The target was the Secretion system C-terminal sorting domain-containing protein from Sphingobacterium.

Target sequence: MASSFPFSSTTHQYRISSVSKIDPIKDEKIITNVKVFYNPVAEQITMTFKLSKQNNVTIKVMDALGNEVLNLMNGSLEAGIQSLSFEANGKVTTGVYFVRVSSNAETVVKRISVR

Starting nanobody, numbered sequentially rather than by an antibody scheme: QVQLVESGGALVQPGGSLRLSCAASGRTGSFNTMRWYRQAPGKEREWVAYILLSAGITLYEDSVKGRFTISRDDARNTVYLQMNSLKPEDTAVYYCAAIEISGGSPHIYWGQGTQVTVSS

Backbone model:
Amino acid sequence: MASSFPFSSTTHQYRISSVSKIDPIKDEKIITNVKVFYNPVAEQITMTFKLSKQNNVTIKVMDALGNEVLNLMNGSLEAGIQSLSFEANGKVTTGVYFVRVSSNAETVVKRISVR
Amino acid sequence: QVQLVESGGALVQPGGSLRLSCAASGRTGSFNTMRWYRQAPGKEREWVAYILLSAGITLYEDSVKGRFTISRDDARNTVYLQMNSLKPEDTAVYYCAAIEISGGSPHIYWGQGTQVTVSS
Repeated sequence: MASSFPFSSTTHQYRISSVSKIDPIKDEKIITNVKVFYNPVAEQITMTFKLSKQNNVTIKVMDALGNEVLNLMNGSLEAGIQSLSFEANGKVTTGVYFVRVSSNAETVVKRISVR
Repeated sequence: QVQLVESGGALVQPGGSLRLSCAASGRTGSFNTMRWYRQAPGKEREWVAYILLSAGITLYEDSVKGRFTISRDDARNTVYLQMNSLKPEDTAVYYCAAIEISGGSPHIYWGQGTQVTVSS
């Protein structure tokens, strides 16, 4: 039984201790602090983000027309800070692209400019 | 079968230095990042340092930045954590971890941990 849930970082937990109302938990985000960088020399997309809990994460790259050009990963990641790197394999050329990071119903999109 | 083995944990005085090693064996070619975490008694496991293997980019948790350095020796499939200016607050079990992404599917591998104790 490993069920401890440390809520160590948000004023959200502090408000719960006031006890007069239960605040909706659905405002708490699973994915936060998303940063995406593209290294054109290495042809790599790097990213960092925070997960509030272990969950399934999908990462895709879309072009400016909304077409999926890369499916980078789909699978479970541990809670906490995540840092990952992916090869673009020649499929991210000059232009504007969008990196979509999703977990369940939550989606964060970050724009990258290549070149 | 991937295996991660940490070594180098010890008892050291405040202000001292220590170098941890994490030797990886087995199929390591699809490792995305290697990482150090730590867990102090009664606390959650927390990240310490990451290295993105293909890019060589390193990241550090704020409380260790400037004191700890993650590095690698690709020929030996080994990652190091150089720990300088150690404080009692750095006392923890330190874990090596590796994230493999193969065919888009992530998997995390954990070492067994090595104890670091900073005490006068």

All structures and outcomes here were predicted rather than measured, and real binding may differ.

## Round 1: N32R and T33V

In the binder's CDR1, N32 lay against target L84 and hydrogen-bonded to the S85 backbone, while T33 grazed target S83 and L84. Predicted binding was greatly reduced, and the nanobody could not be placed reliably. Arginine may have been too long to replace asparagine beside the target strand.

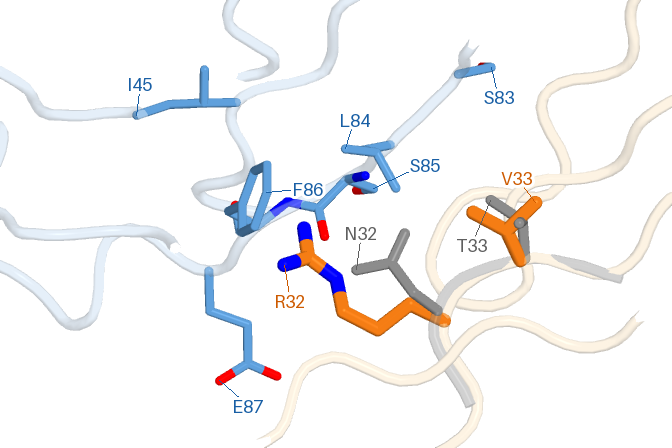
N32R and T33V overlaid on the parent pose near target S83, L84 and S85, with old side chains gray, new ones orange and target residues blue. In every panel, a dashed line is a polar contact in that particular model; the description keeps to bonds found in a majority of the models.

## Round 2: T33N and R35Y

Binder T33 changed together with R35, which hydrogen-bonded to target Q82 and the S83 backbone. The pair was computed to be highly unfavorable, leaving no dependable pose. Tyrosine probably could not reproduce arginine's hydrogen bonds, though T33N may also have contributed.

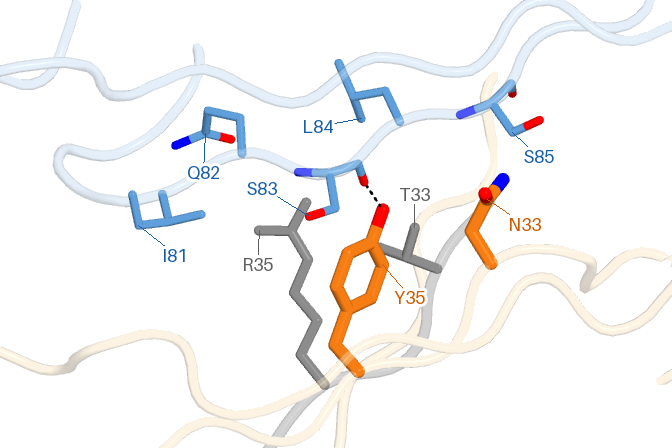
R35Y and T33N beside target Q82, S83 and L84.

## Round 3: T33S and L52I

Alongside T33, this round altered CDR2 residue L52, which rested on target S83, L84 and S85. The substitutions were expected to hurt binding. I52 kept those partners, S33 brushed target S83, and binder W110 reached target E78, so the contacts offered no clear explanation.

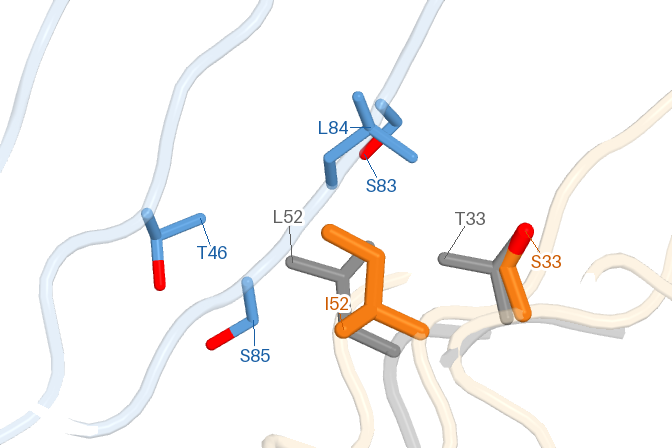
L52I and T33S near target S83, L84 and S85.

## Round 4: S105R and H107R

In CDR3, S105 only skimmed target N74, and H107 had no persistent partner. Predicted binding improved, and the variant became the parent sequence. Neither arginine added a contact. The extra positive charge or an altered loop preference might have helped, but the contacts did not reveal a cause.

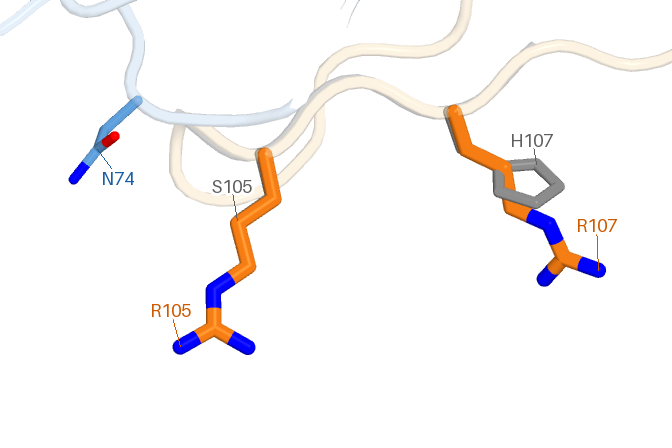
S105R and H107R with target N74.

## Round 5: Y50R and L52D

Binder Y50 covered target I81, Q82 and S83 and hydrogen-bonded to the I81 backbone, while L52 continued the packing to target S85. Replacing both sharply reduced predicted binding. No reliable complex emerged, plausibly because charged groups are costly to bury where an aromatic ring and a leucine had fitted.

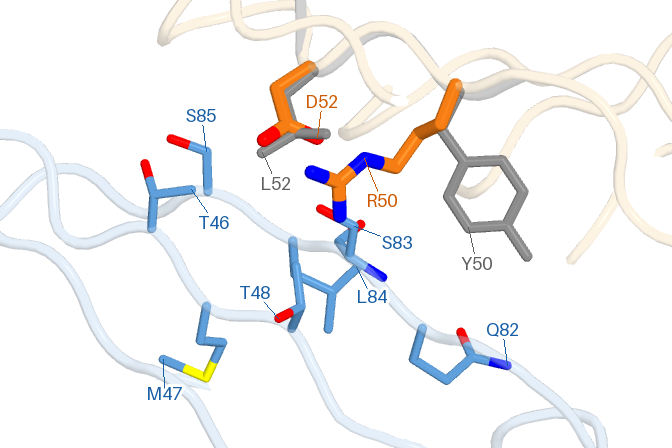
Y50R and L52D overlaid on the parent pose along target Q82 to S85.

## Round 6: N32I and L59Y

In the parent sequence, N32 bonded to the backbone of target S85, and CDR2 residue L59 leaned on target S83. The result was computed to be strongly unfavorable, with the pose uncertain. Isoleucine cannot make side-chain hydrogen bonds, and tyrosine may have crowded the strand.

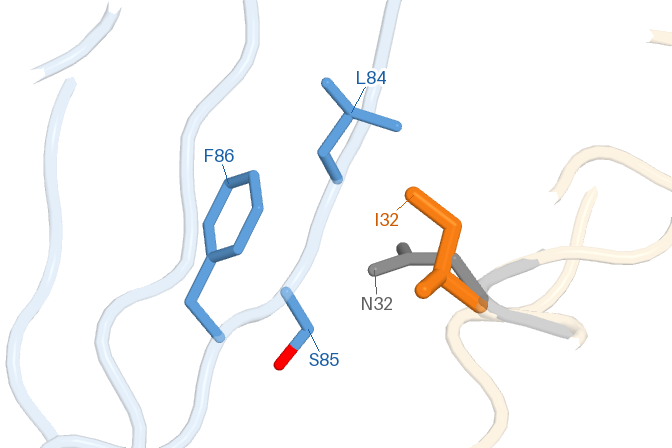
N32I overlaid on the parent pose near target L84, S85 and F86.

## Round 7: L52F and G104P

Binder L52 sat against target S83 to S85, and CDR3 residue G104 shared a backbone hydrogen bond with target N74. These substitutions were expected to hurt severely and yielded no trustworthy pose. Phenylalanine may have been too bulky, or proline may have distorted the backbone pairing.

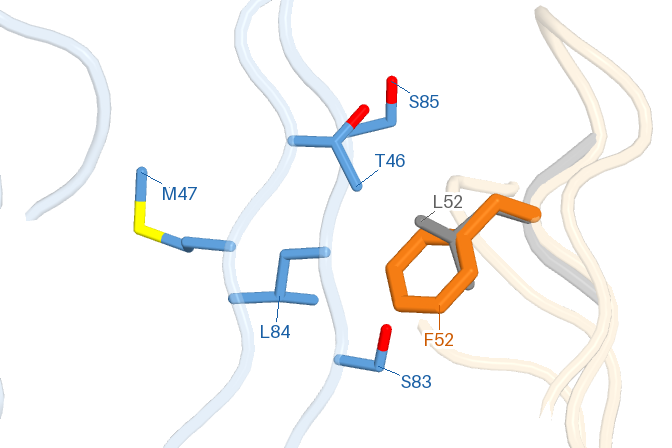
L52F overlaid on the parent pose near target T46 and S83 to S85.

## Round 8: L52T and A55S

The strand-packing L52 was replaced along with its CDR2 neighbor A55, which lightly touched target Q44, T46 and S85. Predicted binding was much reduced. T52 retained only target S83, although binder S55, T33 and S54 gained hydrogen bonds to target T46, S83 and S85, respectively. The new polar contacts apparently could not make up for lost packing.

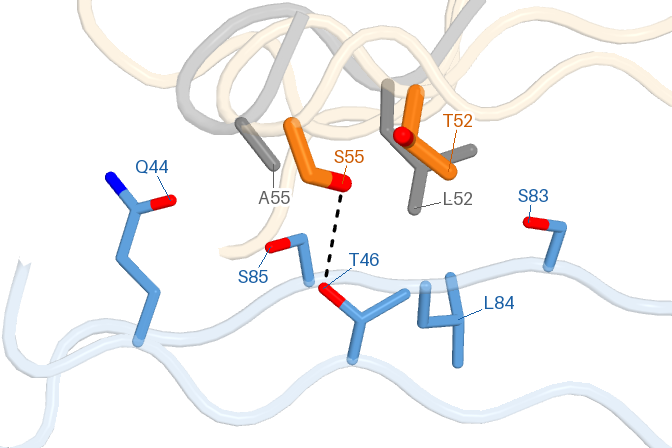
L52T and A55S among target Q44, T46 and S83 to S85.

## Round 9: Y50W and I101F

Binder Y50 lay along target I81 to S83, and CDR3 residue I101 nestled against target M73, L84 and F86. Enlarging both was computed to be very unfavorable, and the binder had no well-defined placement. One or both sites probably lacked room for a larger side chain, even a hydrophobic one.

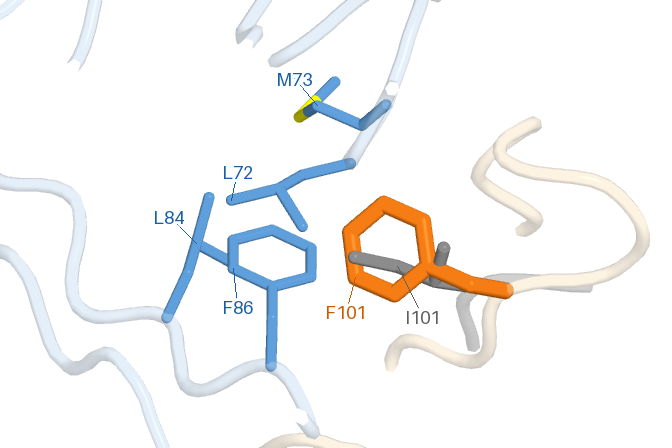
I101F beside target M73, L84 and F86.

## Round 10: N32R and I57N

This round changed binder N32, bonded to the target S85 backbone, and CDR2 residue I57, which rested on target T46. Predicted binding was heavily reduced, without a credible pose. The resemblance to rounds 1 and 6 suggested a need for asparagine at position 32, although it was never substituted alone.

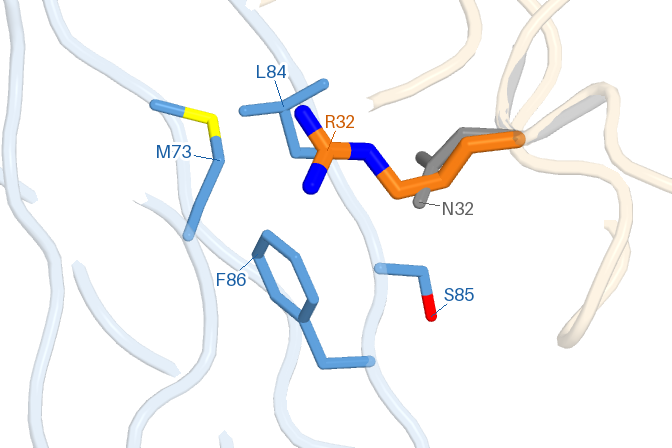
N32R overlaid on the parent pose near target L84, S85 and F86.

## Round 11: L52I and S54R

Within CDR2, L52 spanned target S83 to S85, and S54 hydrogen-bonded to target Q44. The combination was expected to hurt greatly. R54 formed a salt bridge with target E87, but I52 held only target S85. As L52I also appeared in round 3, branching close to the backbone may have suited this site poorly.

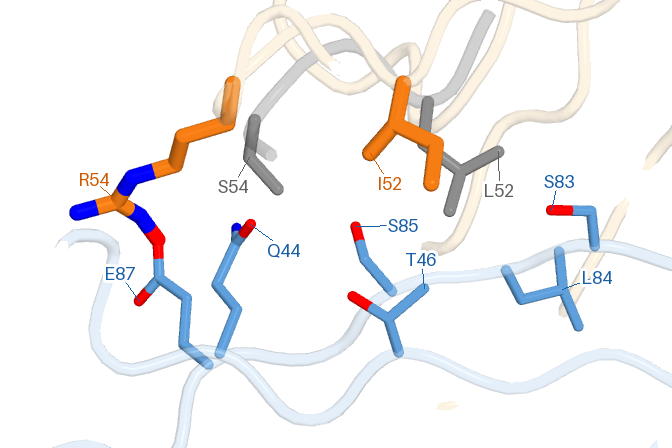
L52I and S54R near target Q44, S85 and E87.

## Round 12: S54L and L59Q

Binder S54 bonded to target Q44, and L59 contacted target S83. Substituting them reduced predicted binding. L54 settled against target Q44 and E87, while Q59 merely grazed target T48. The new packing perhaps failed to offset the lost hydrogen bond and S83 contact.

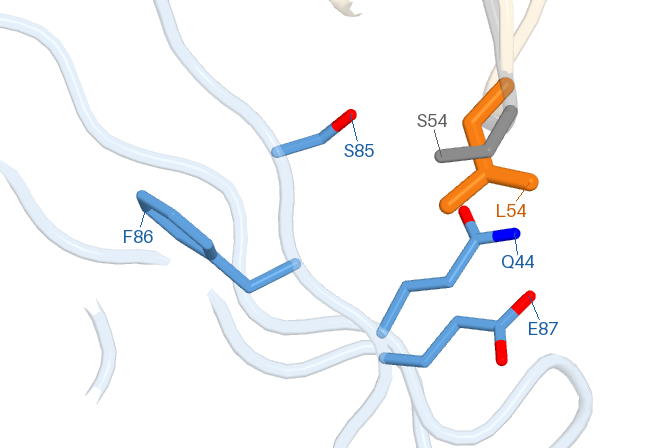
S54L with target Q44 and E87.

## Round 13: I57Q and I99L

Binder I57 pressed on target T46, whereas I99 in CDR3 scarcely reached target L84. This pair was computed to be favorable and was carried forward. L99 now packed against target L77, and binder S54 gained a hydrogen bond to target S85. Q57 only brushed target T46, and binder T33 and I101 lost their packing with target L84. The leucine pairing may have supplied the gain, but neither substitution was tested alone.

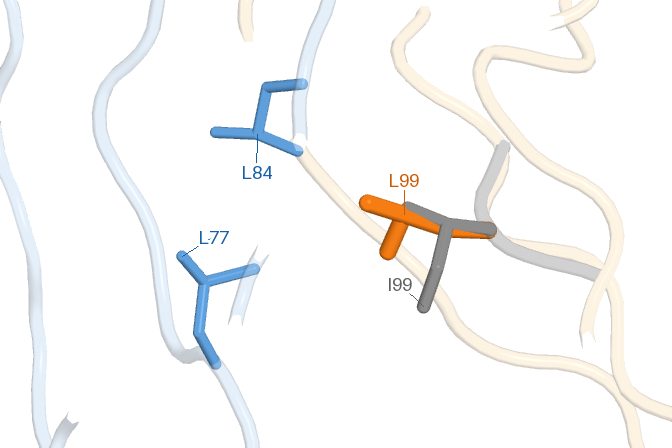
I99L with target L77 and L84.

## Round 14: F31I and S54R

CDR1 residue F31 made no lasting contact, while S54 hydrogen-bonded to target Q44 and S85. Predicted binding improved, giving a new parent sequence. R54 lay against target Q44 and E87 and formed a salt bridge with the latter. Binder A55 also met target Q44, and Q57 gained packing and a hydrogen bond with target T46. Unlike in round 11, L52 was intact, which may have let the salt bridge pay off, though positions 31, 57 and 99 differed too.

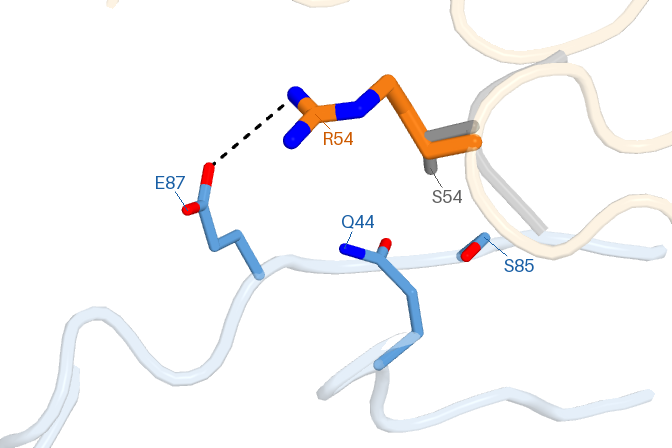
S54R near target Q44, S85 and E87.

## Round 15: R35N and Y50T

Binder R35 bonded to target Q82, and Y50 covered target I81 to S83. Shortening both was expected to hurt substantially. N35 had no stable partner, T50 just reached target S83, and binder L52 lost target T46, L84 and S85. Despite new packing by binder P106 and W110, the smaller residues seemed unable to hold the strand.

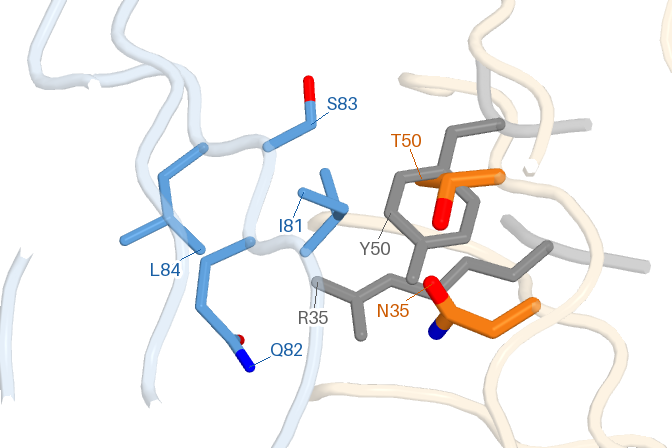
Y50T and R35N along target I81 to L84.

## Round 16: T33S and G104A

Binder T33 skimmed target S83 and L84, and G104 paired with the backbone of target N74. The change was computed to be unfavorable. S33 grazed only S83, while A104 kept the backbone bond and added packing against target M73. The contacts did not readily explain this, though the loop may favor a conformation easier for glycine.

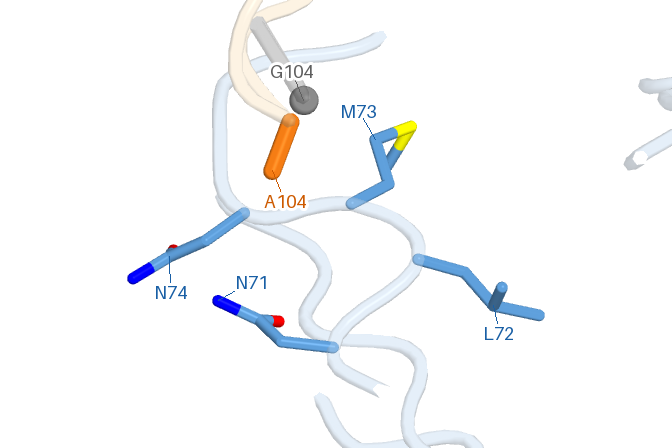
G104A beside target M73 and N74.

## Round 17: R54L and Q57L

Binder R54 contacted target Q44 and salt-bridged to E87, while Q57 hydrogen-bonded to target N39 and T46. Predicted binding was essentially unchanged, so the parent sequence was retained. L54 packed across target Q44 and S85 to E87, with a backbone hydrogen bond to Q44, and L57 rested on target T46. Nonpolar packing apparently compensated for the lost polar interactions.

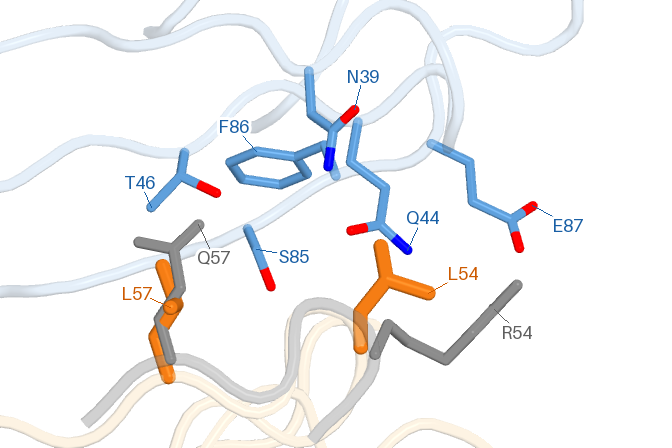
R54L and Q57L among target N39, Q44, T46 and E87.

## Round 18: L52V and P106Q

Binder L52 touched target T46 and S83 to S85, and CDR3 residue P106 sat on target M73, G75 and L77. Predicted binding was drastically reduced, and no pose was dependable. Valine may have been too short, while glutamine lacked proline's rigid, nonpolar ring.

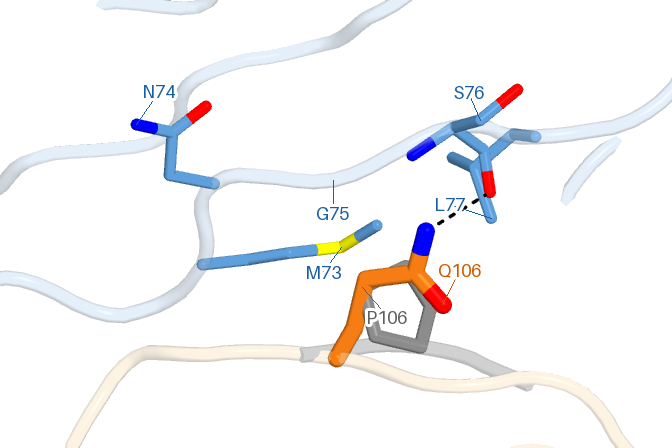
P106Q near target M73, G75 and L77.

## Round 19: L59I and P106A

Binder L59 had only glancing contact with target T48, I81 and S83, whereas P106 covered target M73, G75 and L77. The pair was computed to be highly unfavorable. I59 packed against target S83, and A106 gained a backbone bond to target N74 but lost L77. Packing of CDR2 on target Q44 and T46 also diminished. Together with round 18, this suggested that proline helped seat the binder.

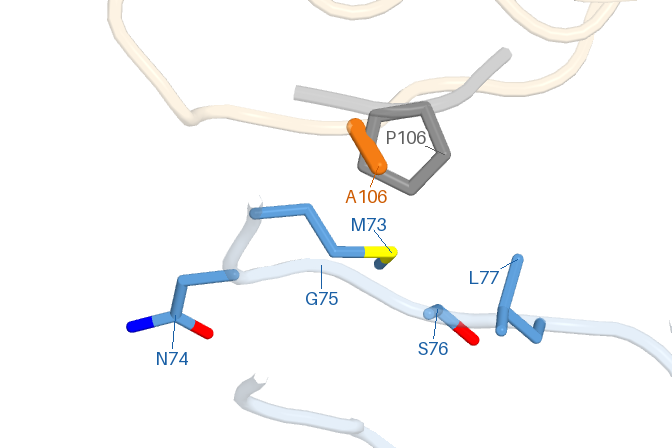
P106A beside target M73, N74, G75 and L77.

## What the predictions favor

The best design carried F31I, S54R, I57Q, I99L, S105R and H107R, and its predicted binding was greatly improved over the start.

Final sequence: QVQLVESGGALVQPGGSLRLSCAASGRTGSINTMRWYRQAPGKEREWVAYILLRAGQTLYEDSVKGRFTISRDDARNTVYLQMNSLKPEDTAVYYCAALEISGGRPRIYWGQGTQVTVSS

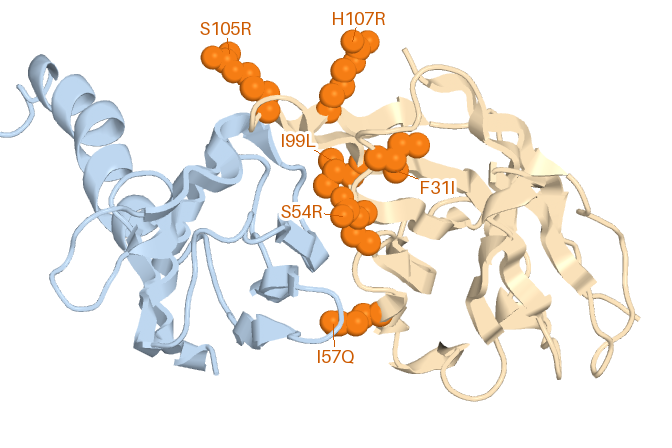
The whole final complex, with the target pale blue, the binder pale orange and side chains that differ from the start as orange spheres.

The predictions favored a close fit along the target strand from I81 to E87. On the binder, this meant hydrogen bonds from N32 and R35, aromatic packing from W47 and Y50, and leucine at position 52, where every variant with a replacement fared worse. In CDR3, they favored aliphatic L99 and I101 and rigid P106 over the target's hydrophobic M73, L77 and F86, with G104 pairing with the target N74 backbone.

Binder positions 54 and 57 were more tolerant. Arginine facing target E87 and glutamine facing target N39 and T46 served about as well as two leucines. Arginines at 105 and 107 were favored together, without an evident contact to explain it.

Because substitutions came in pairs, these individual preferences remain inferences. On that basis, the predictions argued against replacing binder N32, R35, G104 or P106, enlarging I101, or changing the size, branching or charge of Y50 and L52, even in exchange for extra hydrogen bonds nearby.